The starting design is a 63-residue minibinder whose third strand lies alongside a strand of its target, diacetyl reductase [(S)-acetoin forming] from leotiomyceta, and pairs with it through backbone hydrogen bonds. Every structure described here is predicted, and every binding outcome is inferred from those predictions rather than measured.

Target sequence: MITTTVSELGGLDIMVANAGVILVKPLLEIEASEWDKVQKVNVKGVFLCYKHAAKQMIAQGRGGKIIGACSISGYRPSPQTPAYSVSKWAVRGLTRVVALELATHGITVNAYCPGIVQINMWDTIDSSLGGKFGLDKGQIFDAAVQQRTALGRAQTPEDVAALVGFLAGKGSDQITGQSIIVDGGTVFS

Starting binder sequence: MIRVRQRDTPEGIFLLTGSHRLEGRAVLSVFMMPADADRSEAEITFLDNDGRTVTVTPADAEP

Predicted complex (target, then binder):
Amino acid sequence: MITTTVSELGGLDIMVANAGVILVKPLLEIEASEWDKVQKVNVKGVFLCYKHAAKQMIAQGRGGKIIGACSISGYRPSPQTPAYSVSKWAVRGLTRVVALELATHGITVNAYCPGIVQINMWDTIDSSLGGKFGLDKGQIFDAAVQQRTALGRAQTPEDVAALVGFLAGKGSDQITGQSIIVDGGTVFS
Amino acid sequence: MIRVRQRDTPEGIFLLTGSHRLEGRAVLSVFMMPADADRSEAEITFLDNDGRTVTVTPADAEP
């Protein structure tokens, strides 16, 4: 998966594993194939990134940093998200186990847990729920932000990237096995 | 910075990009999506050498 790109880089010191597909559907309506798709992307995708990065970093013998994509849904589930929330719980658990296994190699393993971010995933959620209640697309998103987020605004991709940049830097050398919430004060762990 | 690369697998589509950010250290960002995803909606966000956020899409990818 990563061999050609790592060769072009001249090695690998930092892996950022981004994986995210959401499914907003009640338990009784989810087809098994839809469930499998969520786990295959959100859990297996992160697992593959962790595995391949670990193999490369161990072979290099100079440590490294591995960063995975979690969510506040890995801490506090919501109705109509059983496939998605379970997948993020799984990433949180996987991050802990892999951190323990790789610590002797000087490799840290952490995840970031975004909240309400203004991205395509939230556009899908907003359209689904807005239609149910006769609301315009933006009204569901705005209501969620105002009601659930202490800082009172949707976070941007840049807000999340700032945490990822910190986890990739030397300031995080004593942080491993953590799934760190960056959500404007939506969920407190 | 490495141009975005695409890898199609039975598990899904992987988008890969890399840079020597953070004091010359090799950073690889990987994004996975379902094989049937609308690729125009897939984005990879990372920080470039100037500390700016860069978002790339499958339109920037090479086969």

Binder A26, L28, V30 and M32 make the backbone pairing, which runs from target D13 to N18. The binder's first two strands lie against the target's N-terminal helix, where binder R5 forms a salt bridge with target E8. Binder E11, P34 and D36 meet the target helix spanning K37 to C49, while binder L47 and T53 reach target A161 and E158, respectively. Each candidate is made from, and compared with, the best design so far, called the template.

R7K+L16P+F31I+M32V is expected to weaken the complex with the target. In the template, binder R7 grazes target M1 and T4, L16 rests on target I2, F31 lies against target N18, and M32 meets target N18 and G45. The candidate cannot be placed reliably, so its contacts are unknown. Proline lacks a backbone NH and may disturb the second strand, but no edit can be singled out, and none is kept.

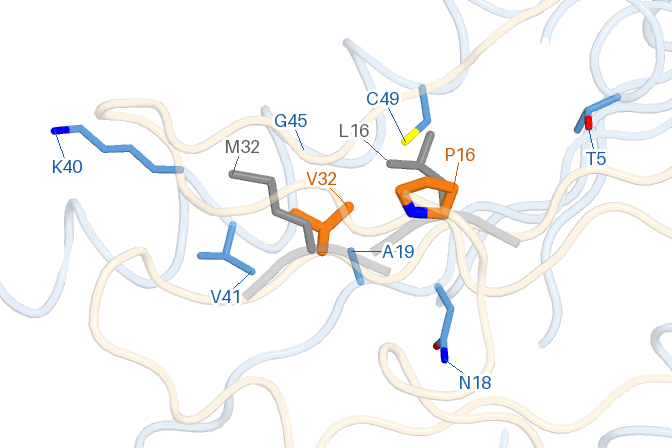
Binder edits M32V and L16P are shown with target T5, N18, G45 and C49, with old side chains in gray, new ones in orange and target residues in blue. These views use one predicted model apiece and draw its polar contacts as dashes; the text follows the consensus of the predictions, so the two can differ.

The M32Q variant is predicted to be a worse binder than the template and is set aside. Binder M32 pairs with the backbone of target N18 and lies against target G45, whereas the glutamine variant has no dependable placement. A helix glycine leaves room for a neighboring side chain, and that space may suit methionine better than a polar amide.

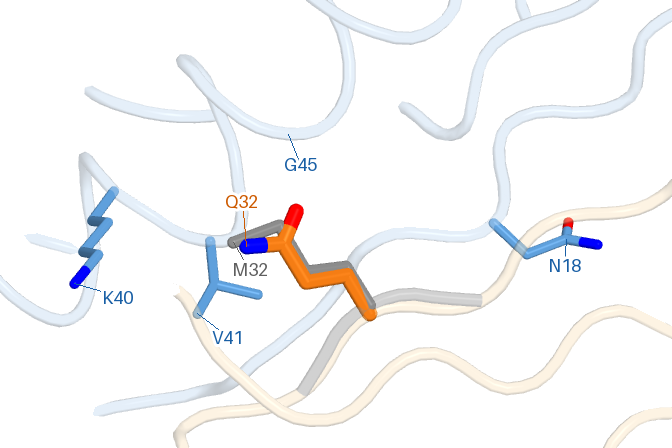
Binder edit M32Q is shown with target N18, K40, V41 and G45.

R21W+A26P+S29I+F31E greatly enhances predicted affinity, and this candidate becomes the template. Binder W21 lies against target L9, where arginine had no steady contact. Binder P26 keeps the backbone pairing with target D13 and I14 and rests on target L9, G11 and D13. Binder I29 covers target V16, which serine only brushed, and E31 hydrogen bonds to target N18 in place of phenylalanine's packing. Elsewhere, binder I13 and L15 gain target K40 and M1, respectively, while binder I2 leaves target E8 and L9. Added nonpolar contact plausibly helps, although the credit belongs to the edits as a group.

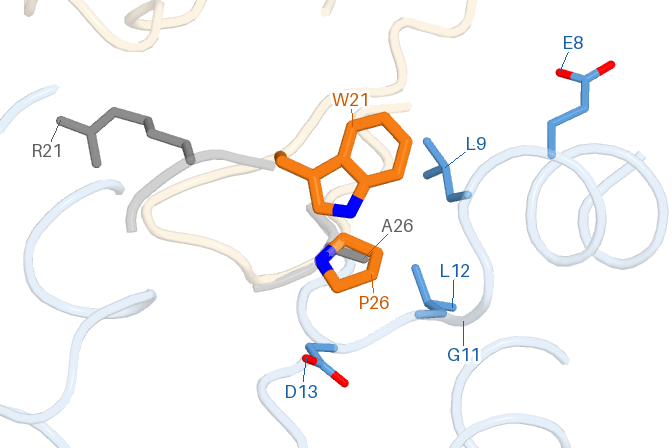
Binder edits A26P and R21W are shown with target E8, L9, G11, L12 and D13.

As far as modelled binding goes, R5L+S19R+R25F+V27W is strongly detrimental. No reliable complex emerges, and the template stays. Leucine cannot reproduce the salt bridge from binder R5 to target E8, and S19R puts a long, charged side chain beside target L9. Binder R25 had hydrogen bonded to the backbone of target A168 and shared target I14 with binder V27, so two aromatic replacements may crowd that patch.

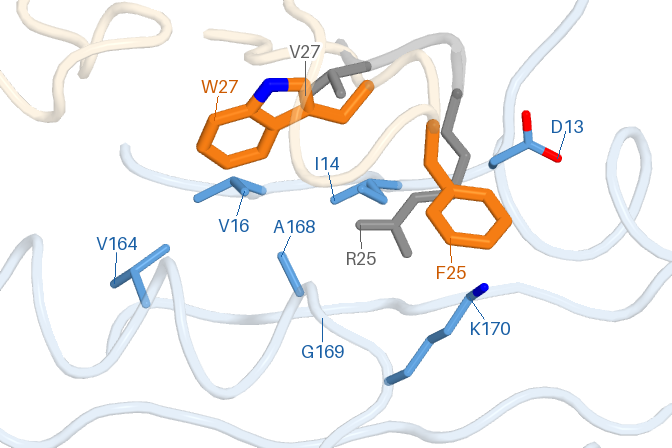
Binder edits R25F and V27W are shown with target D13, I14, V16 and A168.

Set against the template, S19N+R25K+P26T+V27F is predicted to bind far more weakly and is discarded. The replaced binder residues together cover target L9, G11, D13, I14 and A168, and the candidate's own position is too uncertain to interpret. Like the previous candidate, it changes binder S19, removes R25 and enlarges V27, which suggests a sensitive region without identifying the responsible edit.

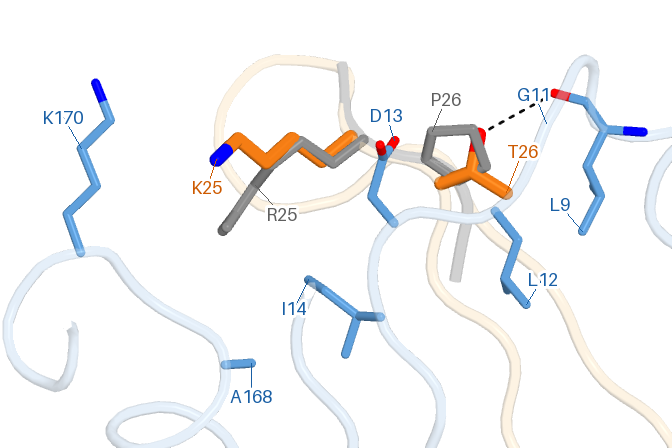
Binder edits P26T and R25K are shown with target L9, D13, I14 and A168.

E11Y+S19Q+L28Y+M32N is expected to weaken the complex severely, so it is not adopted. In the template, binder E11 meets target K40, K44 and L48, S19 touches target L9, and L28 sits among target I2, T5 and M15. Binder M32 fills a pocket between target A17 to A19 and target G45, V46 and C49. The candidate has no trustworthy binding mode. Tyrosine may be too large for the leucine site and asparagine too short and polar for the pocket, but these effects cannot be separated.

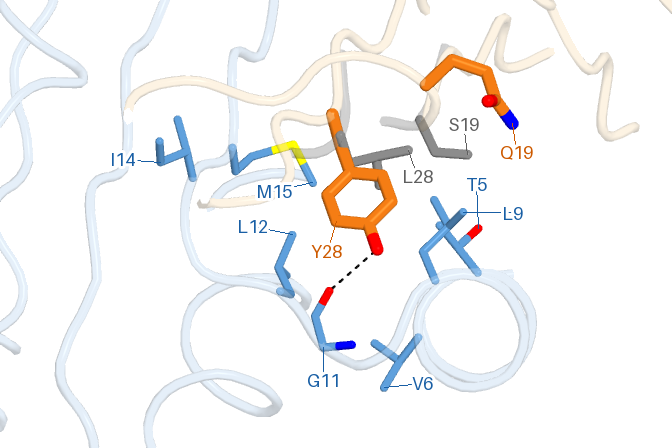
Binder edits L28Y and S19Q are shown with target T5, L9, I14 and M15.

The M32Q variant, made this time from the current template, is computed to be a far worse binder and is rejected. Binder Q32 touches only target V41, giving up both methionine's pocket contacts and the backbone pairing with target N18. Binder E11 also loses its packing against target K44. Because the edit stands alone, it suggests that nonpolar filling of this pocket helps hold the end of the strand in place.

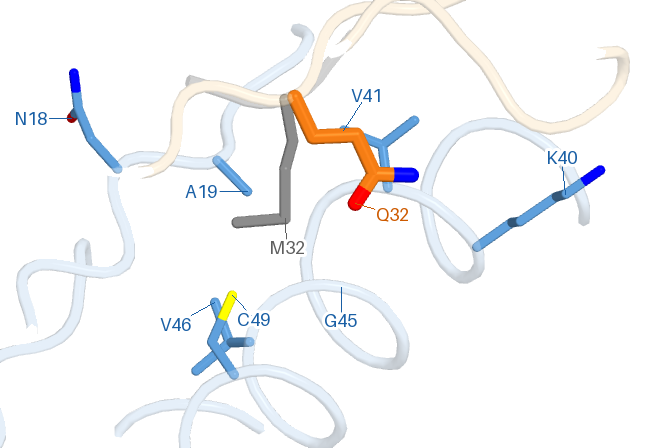
Binder edit M32Q is shown with target N18, A19, V41, G45, V46 and C49.

The G18A edit enhances predicted affinity and is carried forward in the template. Neither glycine nor alanine at this position in the binder's second strand makes steady contact with the target. Elsewhere, binder L47 gains target A162 and binder E11 loses target K44, shifts that do not clearly explain the result. Alanine restricts the backbone more than glycine does, so it may steady the binder's own sheet.

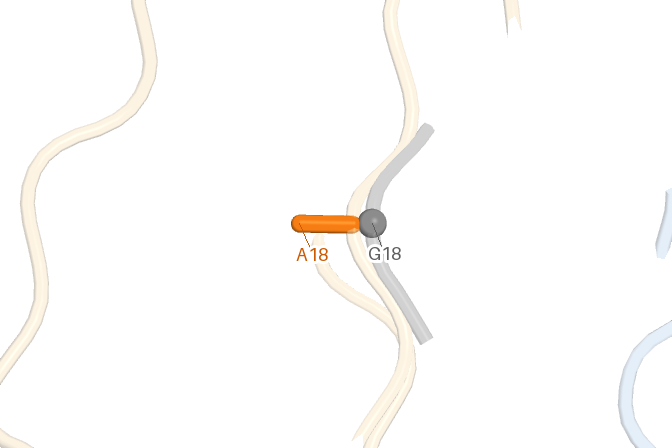
Binder edit G18A is shown, with no target residue close enough to be drawn.

For predicted binding, R7Y+W21R+P26A+M32Q is roughly neutral, and the template stands. Binder Y7 settles on target M1, which arginine only grazed. Binder R21 reproduces tryptophan's packing and hydrogen bond at target L9, and A26 keeps the pairing with target D13 and I14. Binder Q32 loses much of the pocket, but here it retains target G45 and the pairing with target N18, adding a hydrogen bond to that residue's backbone. The cost of glutamine therefore appears to depend on the surrounding sequence.

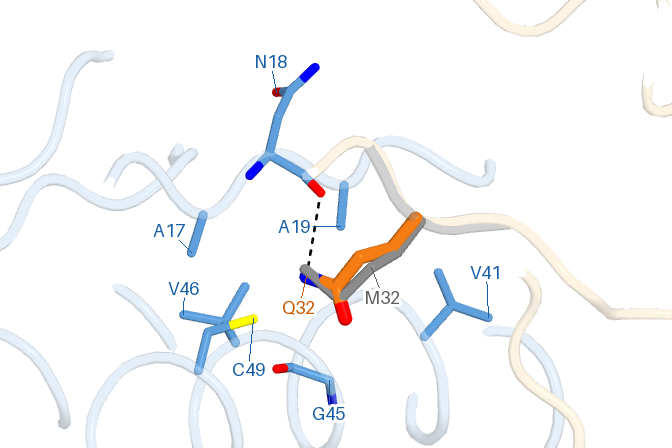
Binder edit M32Q is shown with target A17, N18, A19, G45 and C49.

The S19M variant and the template are predicted to bind about equally, so serine stays. Binder S19 touches target L9, and methionine extends that contact to target T4 and T5. Covering more of this helix brings no evident benefit, perhaps because ordering a flexible side chain offsets the added packing.

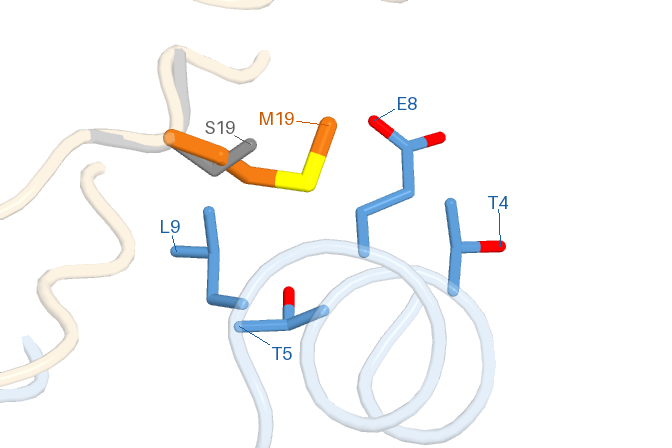
Binder edit S19M is shown with target T4, T5, E8 and L9.

R7F is expected to leave the strength of the complex essentially unchanged and is not retained. Binder F7 lies against target M1 and T4, whereas arginine only skims target M1. Once more, extra nonpolar contact near the target's N-terminus seems to be tolerated without being rewarded.

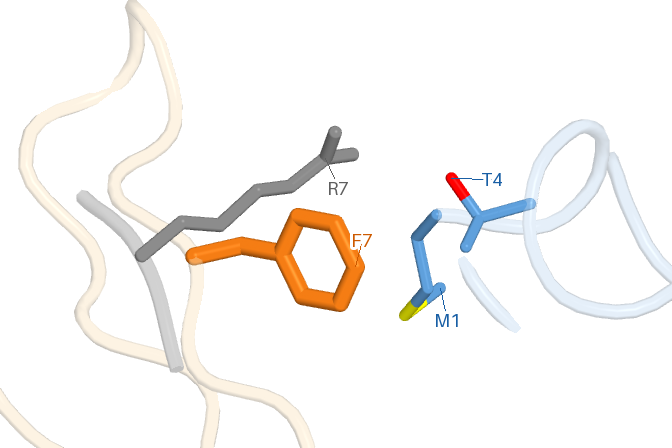
Binder edit R7F is shown with target M1 and T4.

The M32H variant is modelled as a worse binder than the template, which keeps methionine. Binder H32 preserves the pairing with target N18, adds a hydrogen bond to its backbone and still touches target A19 and G45, while binder L28 gains target I2. However, packing against target A17, N18, V46 and C49 is lost. A rigid, polar ring probably follows this largely nonpolar pocket less well than a flexible chain.

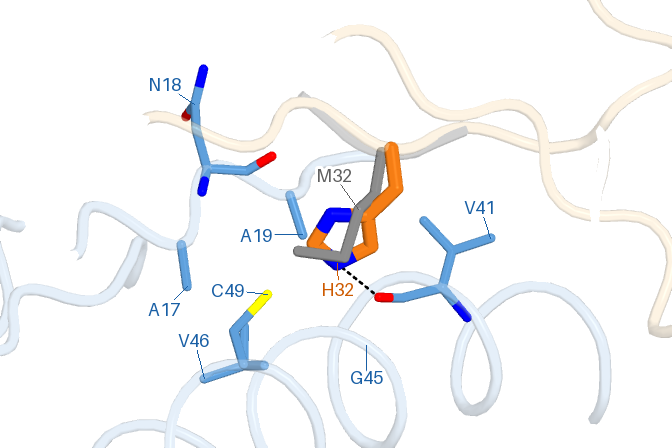
Binder edit M32H is shown with target N18, A19, G45, V46 and C49.

W21R+P26A+I29E+M32L is about neutral with respect to predicted affinity and is not carried forward. Binder L32 keeps the pairing with target N18 and, unlike histidine, reaches target V46 and C49. Binder R21 holds target L9, A26 maintains the strand pairing, and E29 still lies on target V16, although binder L47 loses target A162. Leucine thus appears to be a workable pocket residue, and binder W21, P26 and I29 are replaceable in this combination.

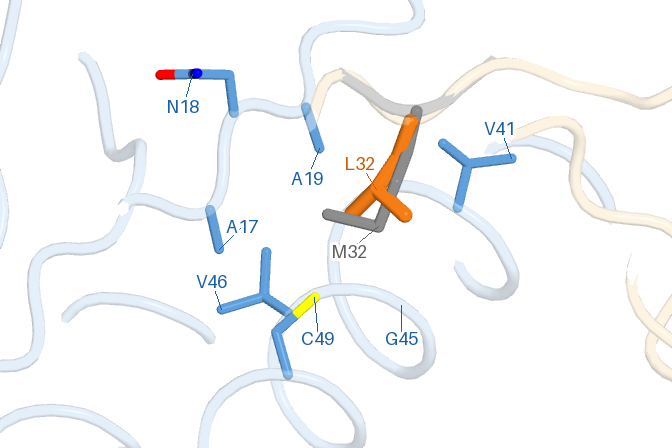
Binder edit M32L is shown with target N18, A19, G45, V46 and C49.

In terms of computed binding, P34D is effectively neutral, so proline remains. Binder P34 rests on target V21, K37 and V41, whereas aspartate keeps only target K37 among these and forms a salt bridge with target K40. Binder D36 loses its salt bridge to target K37, and the backbone hydrogen bond to target K40 passes from binder E11 to G12. The gains and losses plausibly cancel.

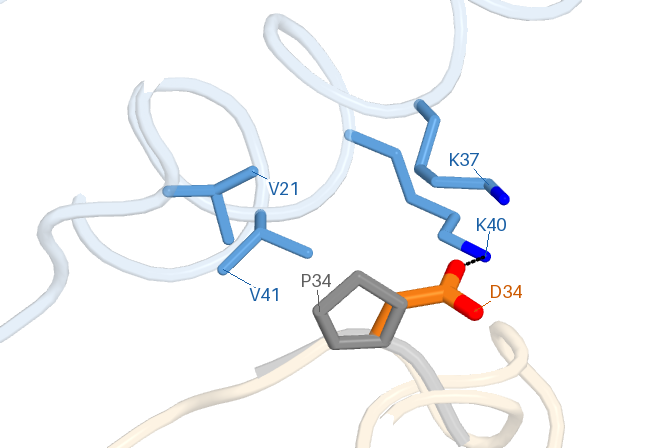
Binder edit P34D is shown with target V21, K37, K40 and V41.

Compared with the template, L15I+W21Y+V27L+E31H is predicted to bind about the same and does not replace it. Each new binder residue takes over its predecessor's role: I15 on target M1, Y21 on target L9, L27 on target I14, and H31 hydrogen bonding to target N18. Small shifts occur elsewhere, including binder L22 reaching target I14. These positions seem to accept replacements that preserve the type of interaction.

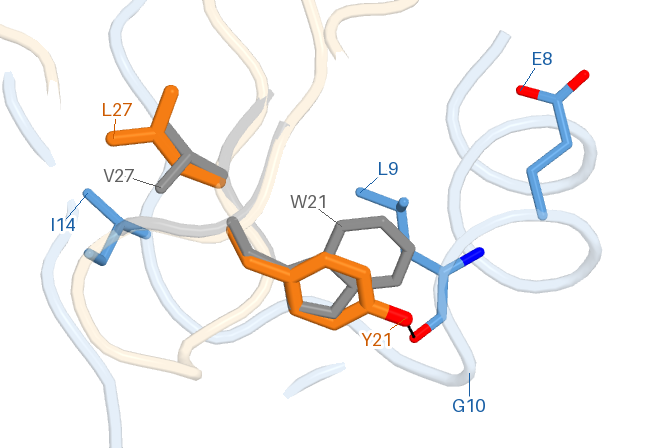
Binder edits W21Y and V27L are shown with target E8, L9, G10 and I14.

V27S is expected to weaken the complex greatly, and valine is kept. Binder S27 still touches target I14, so the local contacts alone do not explain the loss. Farther away, binder E11 and I13 release target K40 and binder R5 leaves target T4, while binder L16 and A18 gain contacts in the target's N-terminal region. Serine offers less nonpolar surface and favors strands less than valine, which may change how the whole sheet sits.

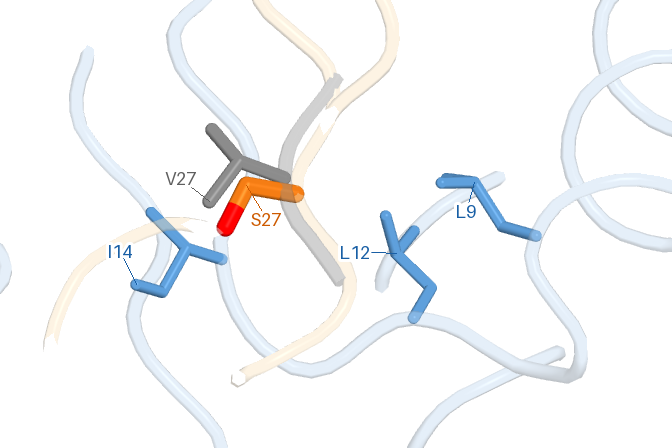
Binder edit V27S is shown with target L9, L12 and I14.

The best design overall carries G18A+R21W+A26P+S29I+F31E. It is predicted to bind far better than the starting design, and its interface is modelled with confidence.

Final binder sequence: MIRVRQRDTPEGIFLLTASHWLEGRPVLIVEMMPADADRSEAEITFLDNDGRTVTVTPADAEP

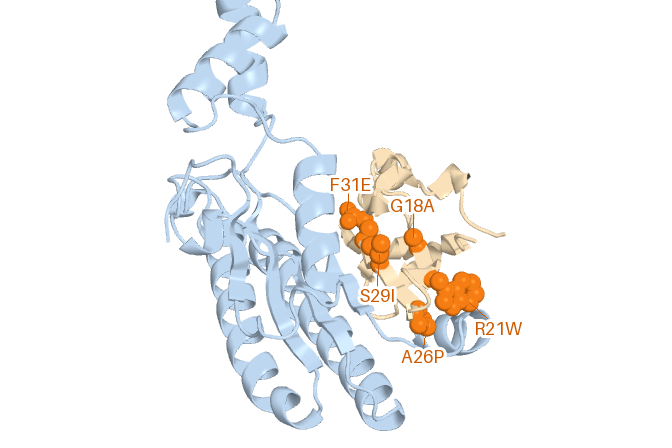
The final complex is shown with the target in pale blue, the binder in pale orange and the side chains that differ from the start as orange spheres.

The predictions favor a binder strand that pairs with target D13 to N18 through binder positions 26, 28, 30 and 32, with leucine at 28 and valine at 30 lying on target M15. Binder position 32 is best served by a flexible, nonpolar side chain reaching target G45, V46 and C49, either methionine or, in one combination, leucine. Binder position 27 favors an aliphatic residue such as valine or leucine over target I14, and binder position 18 favors alanine over glycine despite making no steady target contact. The better designs also have a hydrogen-bonding residue at binder position 31 facing target N18, along with packing on target L9 and V16, although these contributions are not isolated.

The predictions disfavor serine at binder position 27 and, as lone edits, glutamine or histidine at 32. Combinations that replace binder R25 while placing an aromatic residue at 27 also fare poorly, as do those containing L16P or L28Y. Extra nonpolar contact from binder positions 7 and 19, or an exchanged salt bridge at 34, offers no predicted advantage.